# Reading the interface of a minibinder against a Planctomycetaceae antioxidant protein

The starting design was a helical minibinder of 94 residues, set against an alkyl hydroperoxide reductase subunit C/thiol specific antioxidant domain-containing protein from Planctomycetaceae. Nothing was measured: all structures and outcomes here were computed predictions.

Target sequence: MNLIDGKSTLKSADLKGRTVVLHFWKYADKPLSEPYGQVGYLEFLYGKRKFNNVEIIGVAMNKSFAQPSTVRSAQRSSRKLVEFMNLSYPIGYDDGSLLRELGDPRESGGTLPLWVVISPNGQIVHYHAGFYEIDQRRGLKALDDVIIEQVKANSKN

Starting binder sequence: MSLEELRELIKELGISEEGVEYVEKGLEKIPLKYAIKVTKVALKAAKETKTSKELYEKAKKYQEEYDLYDLPPSAQYVYVYTVLAVAVAKAEKE

Predicted starting complex, target first:
Amino acid sequence: MNLIDGKSTLKSADLKGRTVVLHFWKYADKPLSEPYGQVGYLEFLYGKRKFNNVEIIGVAMNKSFAQPSTVRSAQRSSRKLVEFMNLSYPIGYDDGSLLRELGDPRESGGTLPLWVVISPNGQIVHYHAGFYEIDQRRGLKALDDVIIEQVKANSKN
Amino acid sequence: MSLEELRELIKELGISEEGVEYVEKGLEKIPLKYAIKVTKVALKAAKETKTSKELYEKAKKYQEEYDLYDLPPSAQYVYVYTVLAVAVAKAEKE
């Protein structure tokens, strides 16, 4: 996975030692839509004090990020989105290798977006394909609870 | 606190008709007291800023100042969603 500037590749092994939240979404440049509500919610989570030791990484998914003829234009578009939404956490692209390693939900009948929480020892402890529902007892609460559980377990060890 | 108060706050946000529909769907799914609170905070940020960048900076500051981290995740999400609708409207006016 390359960060927005295209300077680095991130692999699953690089995520060990910290609780990591990964959000793979189908990139589009129409910001008033469900992907970007949840992209923005990750920025809210990034600001939570109890999540200070949590890595948050957004992964923009579109074939234009993987094609030489379109990649520069796609990266420019994503940088404008990051500036527009004033995002503080890194946004990367995946050539498919990280998503395959974690389990691409589209290979088993699911869809993007994909949400993954990885424990400090590198295990997937949360895997959610699709948008979260807006609900007091489930949906986004399930994500929050998993992150809190990982933060608490890590601080005790 | 009332639905009339909430609807007046939404009108003051200055968002598109599509934005209103989108925001109202989220607000309907949380308790009215939280819906009014998050809309008031988003409106305050909207009134104090001209650009979407300024809006997001102010809205993030208000997450701490107005204790939004104490709200359930559903209400936190709706706050973020409402700010996004305002940001789109500000960007369209530029």
């Amino acid at each position: 996975m390359n960060l927005i500037d295209g300077k680095s590749t991130l692999k699953s092994a690089d995520l060990k030692g910290r609780t990591v939240v990964l959000h793979f979404w189908k990139y589009a440049d129409k910001p008033l839509s469900e992907p970007y509500g949840q992209v923005g919610y990750l920025e809210f989570l990034y600001g939570k004090r109890k999540f200070n030791n949590v890595e948050i990484i957004g992964v923009a998914m579109n074939k234009s990020f993987a094609q030489p003829s379109t990649v520069r234009s796609a990266q420019r578009s994503s940088r404008k989105l990051v500036e527009f939404m004033n995002l503080s956490y890194p946004i990367g692209y995946d050539d498919g290798s990280l998503l395959r390693e974690l389990g691409d939900p589209r290979e088993s009948g699911g869809t993007l977006p994909l949400w993954v929480v990885i424990s400090p020892n590198g295990q997937i402890v949360h895997y959610h394909a699709g948008f979260y529902e807006i609900d007091q007892r489930r949906g986004l609460k399930a994500l929050d609870d998993v992150i809190i559980e990982q933060v608490k377990a890590n601080s005790k060890n | 606190m009332s639905l009339e108060e909430l609807r007046e706050l939404i009108k003051e946000l200055g968002i598109s008709e599509e934005g209103v529909e989108y925001v109202e769907k989220g607000l309907e799914k949380i308790p009215l007291k939280y819906a009014i609170k998050v809309t008031k905070v988003a409106l305050k940020a909207a009134k104090e800023t001209k650009t979407s960048k300024e809006l997001y900076e102010k809205a993030k500051k208000y997450q701490e100042e107005y204790d939004l981290y104490d709200l359930p995740p559903s209400a936190q999400y709706v706050y973020v969603y409402t700010v996004l609708a305002v940001a789109v409207a500000k960007a369209e006016k530029e």

The binder's fifth helix lay at the centre of the interface, with Tyr77 and Val80 against the target helix that carries Gly37, Gly40, Tyr41 and Phe44. Binder Gln63, Leu68, Tyr69, Gln76 and Tyr79 also gathered around Phe44. On one flank, binder Tyr56 and Ala87 met target Phe84, and binder Lys60 formed a salt bridge with target Glu43. On the other, the start of the fifth helix approached the target loop containing Ile134, Asp135 and Gln136.

Each variant made one replacement in the incumbent, the best binder so far, and was compared with it.

## 1. Tyrosine 69 to leucine

Replacing tyrosine 69 with leucine greatly weakened predicted binding. From a binder loop, the tyrosine had spanned target Phe44, Gly47 and Lys48, whereas leucine only grazed Lys48. Hydrophobicity alone apparently could not substitute for the ring's reach and flat face. The starting design remained the incumbent.

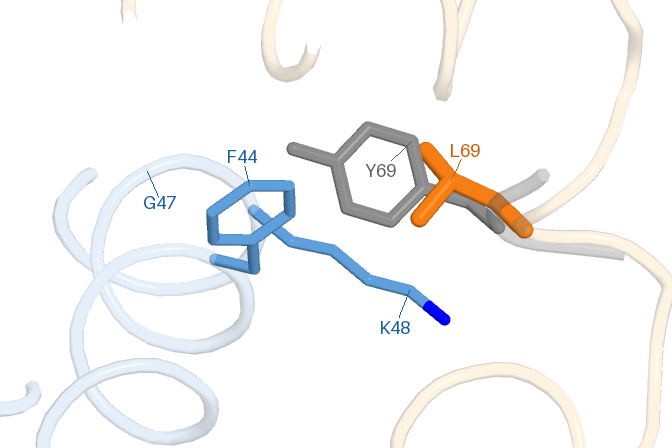
Tyrosine 69 (gray) to leucine (orange), with target Phe44, Gly47 and Lys48 in blue. The close-ups each come from a single predicted structure, whose polar contacts are dashed; the text goes by what most predictions agree on, which may be fewer bonds.

## 2. Alanine 85 to leucine

The alanine 85 to leucine variant showed much poorer predicted binding and was dropped. The alanine, in the fifth helix, had just brushed target Leu32. Leucine met target Tyr41 and Phe44, but with the binder sitting differently, which suggests that the original arrangement could not accommodate the extra bulk.

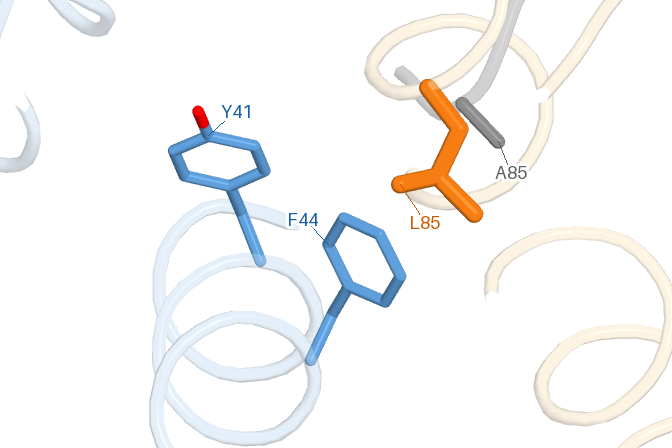
Alanine 85 to leucine near target Tyr41 and Phe44, with the old binder laid onto the new pose.

## 3. Glutamine 76 to leucine

The glutamine 76 to leucine variant was predicted to bind about as strongly as the incumbent. This fifth-helix position gave up contact with target Phe44 and a hydrogen bond to target Lys48, resting against target Tyr41 instead. New hydrogen bonds, from binder Gln63 to the Phe44 backbone and from the binder's Tyr69 backbone to Lys48, may have compensated. Glutamine was retained.

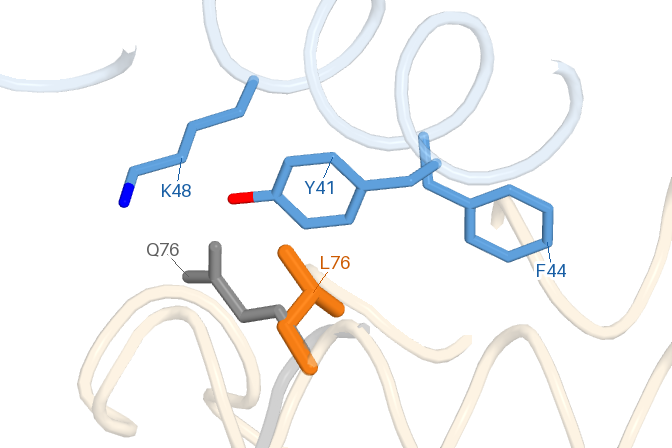
Glutamine 76 to leucine, with target Tyr41, Phe44 and Lys48.

## 4. Proline 73 to leucine

For proline 73 to leucine, computed affinity was far lower than the incumbent's. Proline had nestled against target Leu140, Lys141 and Asp144. Leucine kept only Lys141, while binder Tyr69 lost target Gly47 and binder Tyr79 lost target Phe44. Proline's compact, rigid ring suits the beginning of a helix and may have helped seat this one, so its loss could be felt further away.

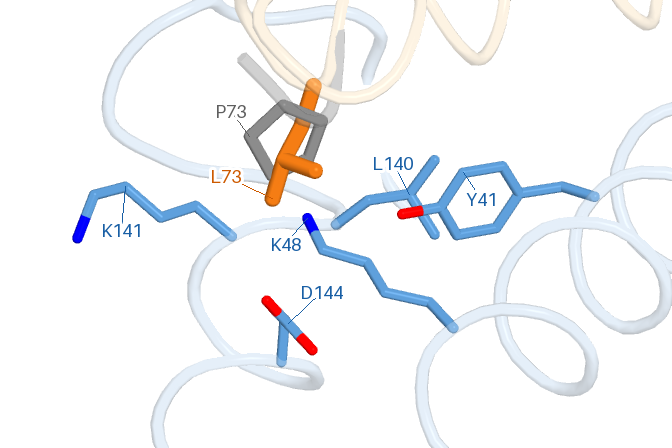
Proline 73 to leucine, with target residues including Leu140, Lys141 and Asp144.

## 5. Lysine 29 to methionine

After lysine 29 was changed to methionine, the binder showed a large loss in predicted affinity. The lysine, in the second helix, had leaned on target Ile134, and the variant could not be placed reliably. Methionine would normally suit an isoleucine neighbour, so that contact does not explain the loss.

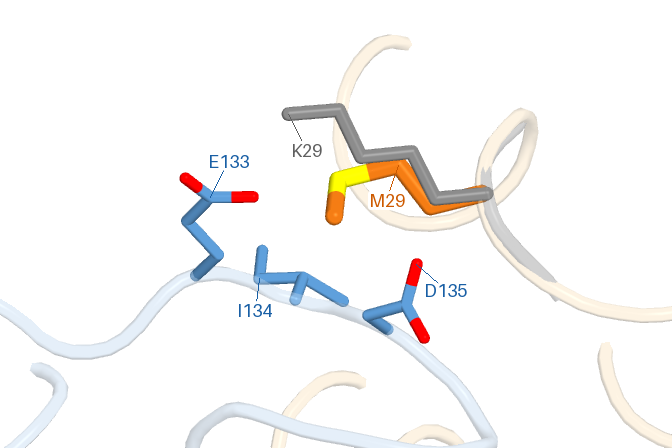
Lysine 29 to methionine, laid onto the earlier pose beside target Glu133, Ile134 and Asp135.

## 6. Leucine 84 to glycine

Changing leucine 84 to glycine sharply weakened modelled binding. The binder's leucine had rested against target Tyr36, and without it the binder's position became uncertain. Glycine offers no hydrophobic side chain and tends to destabilize helices, so both the contact and the fifth helix itself may have suffered.

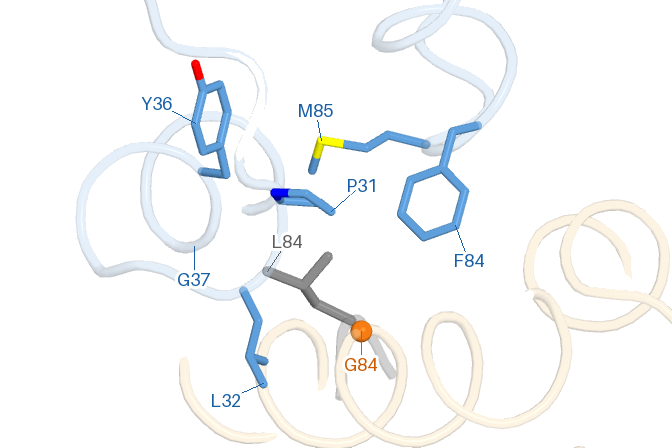
Leucine 84 to glycine, with target residues including Leu32, Tyr36 and Phe84.

## 7. Lysine 53 to serine

The lysine 53 to serine variant showed far poorer computed binding. This fourth-helix lysine had made only glancing contact with target Asn86, yet the variant yielded no dependable complex. The contacts do not account for that, although serine's weaker preference for helices might.

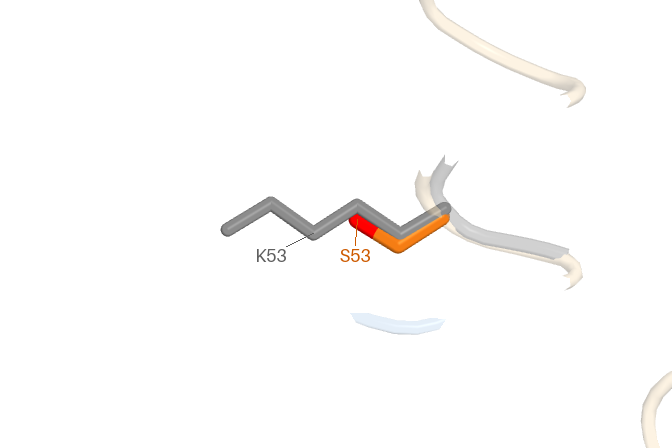
Lysine 53 to serine, laid onto the earlier pose, with no target residue close enough to draw.

## 8. Tyrosine 81 to glutamine

The tyrosine 81 to glutamine variant was expected to bind more strongly, and it became the incumbent. The fifth-helix tyrosine had lain against target Glu34 and Gly37 while hydrogen bonding to Glu34. Glutamine kept the bond without the packing, and binder Tyr69 lost contact with target Gly47. A slimmer, more flexible donor may have suited the glutamate better than a ring did.

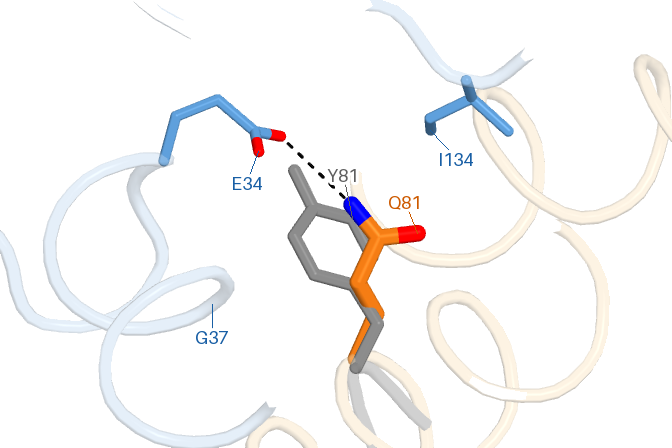
Tyrosine 81 to glutamine, with target Glu34, Gly37 and Ile134.

## 9. Glutamine 63 to alanine

For glutamine 63 to alanine, predicted affinity was lower than the new incumbent's, and the variant was set aside. Alanine still touched target Phe44 from the fourth helix, while a salt bridge between binder Glu18 and target Lys30 disappeared. A methyl group plausibly offered the aromatic ring less than an amide side chain had.

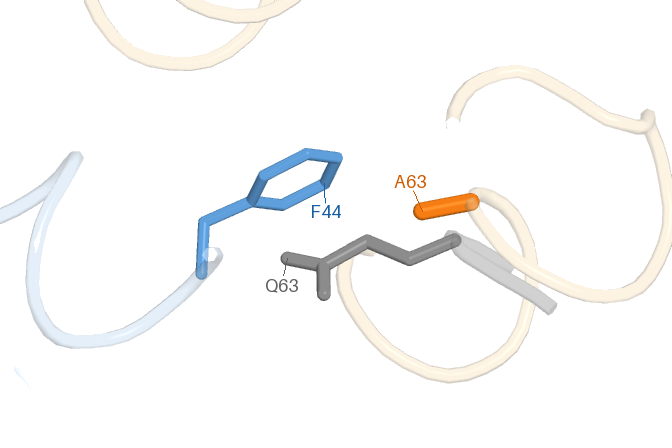
Glutamine 63 to alanine, beside target Phe44.

## 10. Valine 88 to glutamate

After valine 88 became glutamate, computed affinity fell far below the incumbent's. Valine had sat against Pro31 and Leu32 in a target loop, and the variant had no trustworthy placement. These nonpolar neighbours probably could not repay the cost of stripping water from a carboxylate.

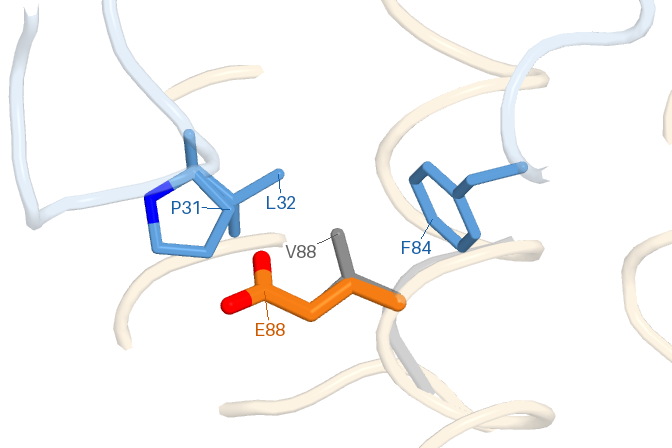
Valine 88 to glutamate, laid onto the earlier pose near target Pro31, Leu32 and Phe84.

## 11. Valine 80 to glutamate

Replacing valine 80 with glutamate severely weakened predicted binding. Valine had fitted against target Gly40, Tyr41 and Phe44, where glycine's missing side chain lets the helices approach closely. With glutamate, no convincing complex emerged, probably because a longer, charged group suited neither the space nor its aromatic walls.

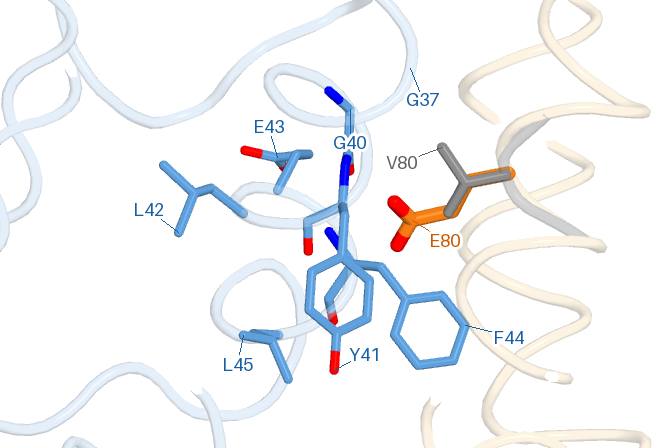
Valine 80 to glutamate, laid onto the earlier pose, with target residues including Gly40, Tyr41 and Phe44.

## 12. Alanine 87 to isoleucine

The alanine 87 to isoleucine variant showed much poorer modelled binding. Alanine had lain against target Phe84, and isoleucine left the binder's placement in doubt. The gap between the fifth helix and that ring may have admitted a methyl group but not a branched side chain.

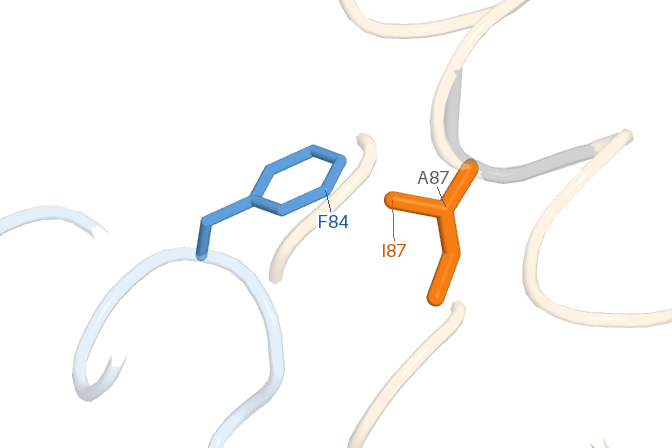
Alanine 87 to isoleucine, laid onto the earlier pose beside target Phe84.

## 13. Glutamine 63 to asparagine

The glutamine 63 to asparagine variant was predicted to bind more strongly, and Asn63 joined Gln81 in the incumbent. Asparagine stayed against target Phe44, and binder Tyr69 regained target Gly47, although binder Ser74 eased away from target Asp135. The bridge from binder Glu18 to target Lys30 vanished here too, so its loss alone cannot explain the alanine result. A shorter amide perhaps fitted best beside Phe44.

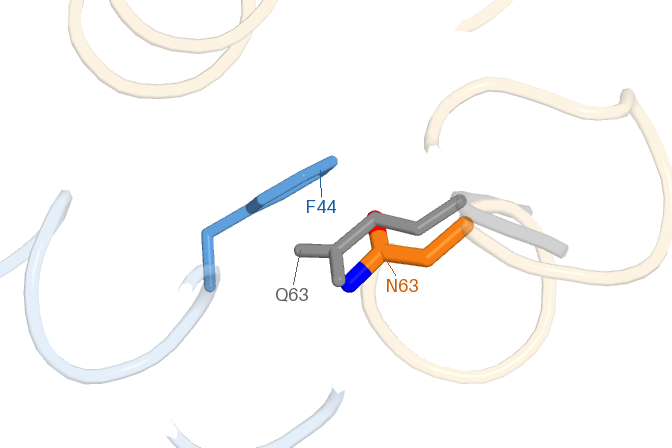
Glutamine 63 to asparagine, beside target Phe44.

## 14. Serine 74 to arginine

For serine 74 to arginine, computed affinity was lower than the incumbent's. Serine, near the start of the fifth helix, had only skimmed target Ile134, Asp135 and Gln136. Arginine pressed against the first two, and binder Gln76 gained a hydrogen bond to target Tyr41, but binder Tyr79 lost target Phe44. The long side chain may have bought contact at the edge by disturbing the centre.

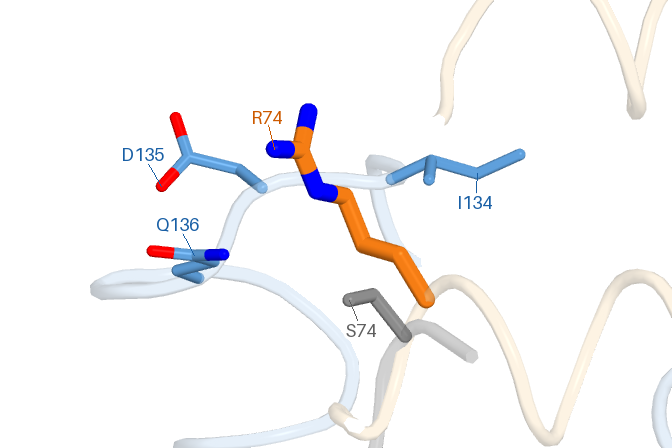
Serine 74 to arginine, with target Ile134, Asp135 and Gln136.

## 15. Serine 74 to alanine

After serine 74 became alanine, the binder showed a loss in predicted affinity, so serine stayed. Alanine made fuller contact with target Ile134, Asp135 and Gln136 than serine had. Closer packing was apparently not enough, and a polar group may matter beside this loop.

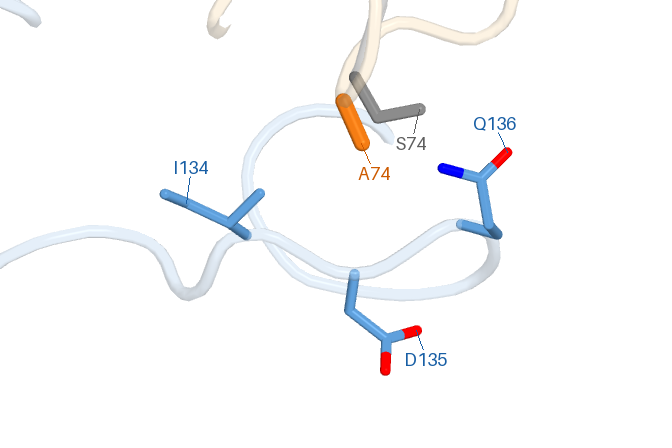
Serine 74 to alanine, with target Ile134, Asp135 and Gln136.

## 16. Tyrosine 69 to arginine

Changing tyrosine 69 to arginine greatly weakened computed binding. Tyrosine had covered target Phe44, Gly47 and Lys48, and the variant could not be positioned with confidence. Repulsion from Lys48 may have contributed, but neutral leucine had also fared badly, pointing to the missing aromatic ring as the likely shared cause.

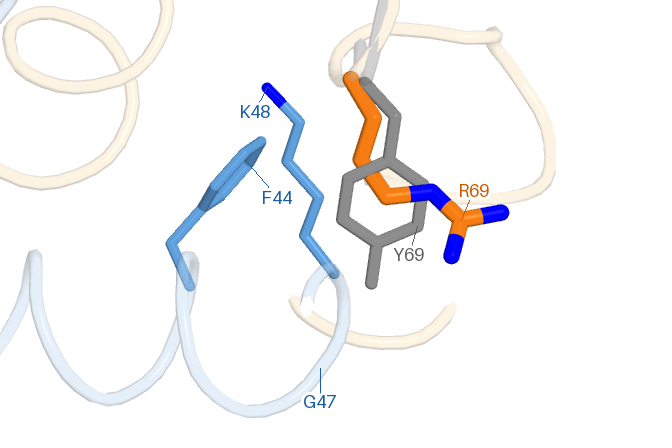
Tyrosine 69 to arginine, laid onto the earlier pose near target Phe44, Gly47 and Lys48.

## 17. Tyrosine 79 to valine

The tyrosine 79 to valine variant showed far poorer predicted binding and was discarded. Tyrosine had bordered target Phe44, whereas valine met target Leu32 in a rearranged complex. The large ring probably helped hold the fifth helix in its original orientation.

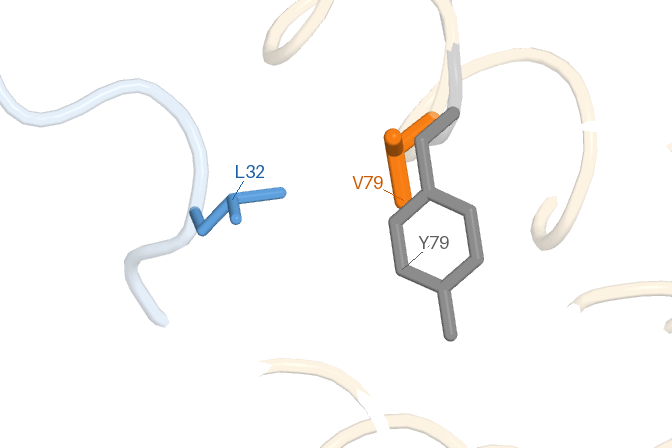
Tyrosine 79 to valine near target Leu32, with the old binder laid onto the new pose.

## 18. Serine 74 to aspartate

The serine 74 to aspartate variant was expected to bind more strongly and became the incumbent. Where serine had hardly reached the target loop, aspartate rested against its Ile134 and hydrogen bonded to the backbone of its Asp135 and Gln136. A short carboxylate readily accepts bonds from backbone NH groups, which arginine and alanine side chains cannot do. That likely explains the gain despite the nearby negative charge of Asp135.

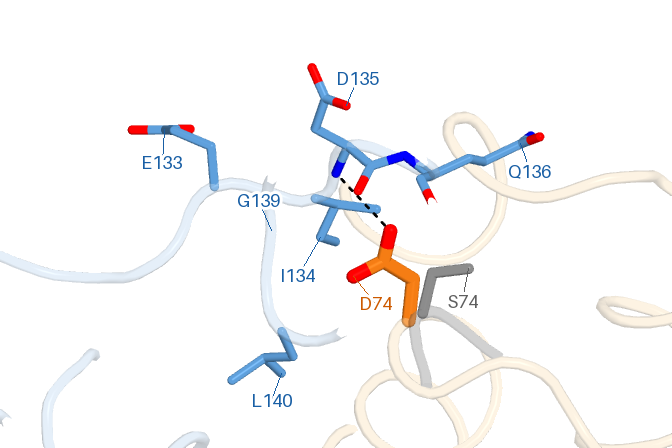
Serine 74 to aspartate, with target residues including Ile134, Asp135 and Gln136.

## The final design and what this target wants

The best design combined tyrosine 81 to glutamine, glutamine 63 to asparagine and serine 74 to aspartate. Its predicted binding was far better than the starting design's, and its interface was modelled with confidence.

Final binder sequence: MSLEELRELIKELGISEEGVEYVEKGLEKIPLKYAIKVTKVALKAAKETKTSKELYEKAKKYNEEYDLYDLPPDAQYVYVQTVLAVAVAKAEKE

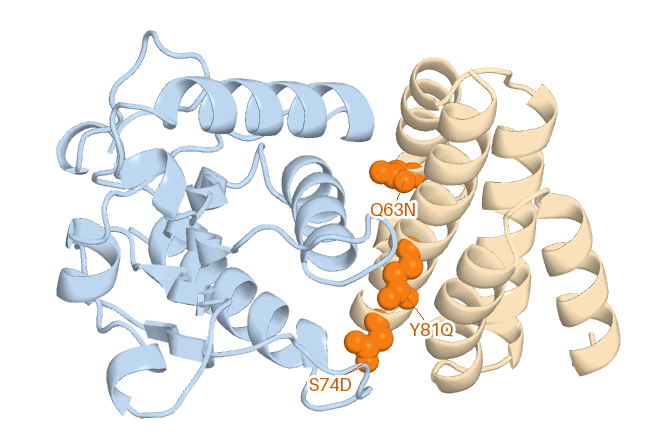
The final complex, with the target pale blue, the binder pale orange and the side chains that differ from the start as orange spheres.

The predictions favored a binder that enclosed target Phe44, with aromatic rings at binder positions 69 and 79, a compact nonpolar residue at 80 and a short amide at 63. Binder position 76 accepted either glutamine or leucine. Binder Tyr56, Lys60 and Tyr77 kept their contacts in the final design, but their replacement was never tested.

On the flanks, the predictions favored proline at binder position 73 and aspartate at 74 to engage the target loop's backbone. They also favored hydrophobic side chains at binder positions 84 and 88, with small alanines at 85 and 87. Glutamine was preferred to tyrosine at 81, although it was not among the final design's main contacts.

The predictions disfavored glutamate at the binder's nonpolar positions 80 and 88, extra bulk at 85 and 87, and glycine at 84. They also argued against giving up binder Lys29 or Lys53, whose modest contacts gave little warning of how much their replacement would cost.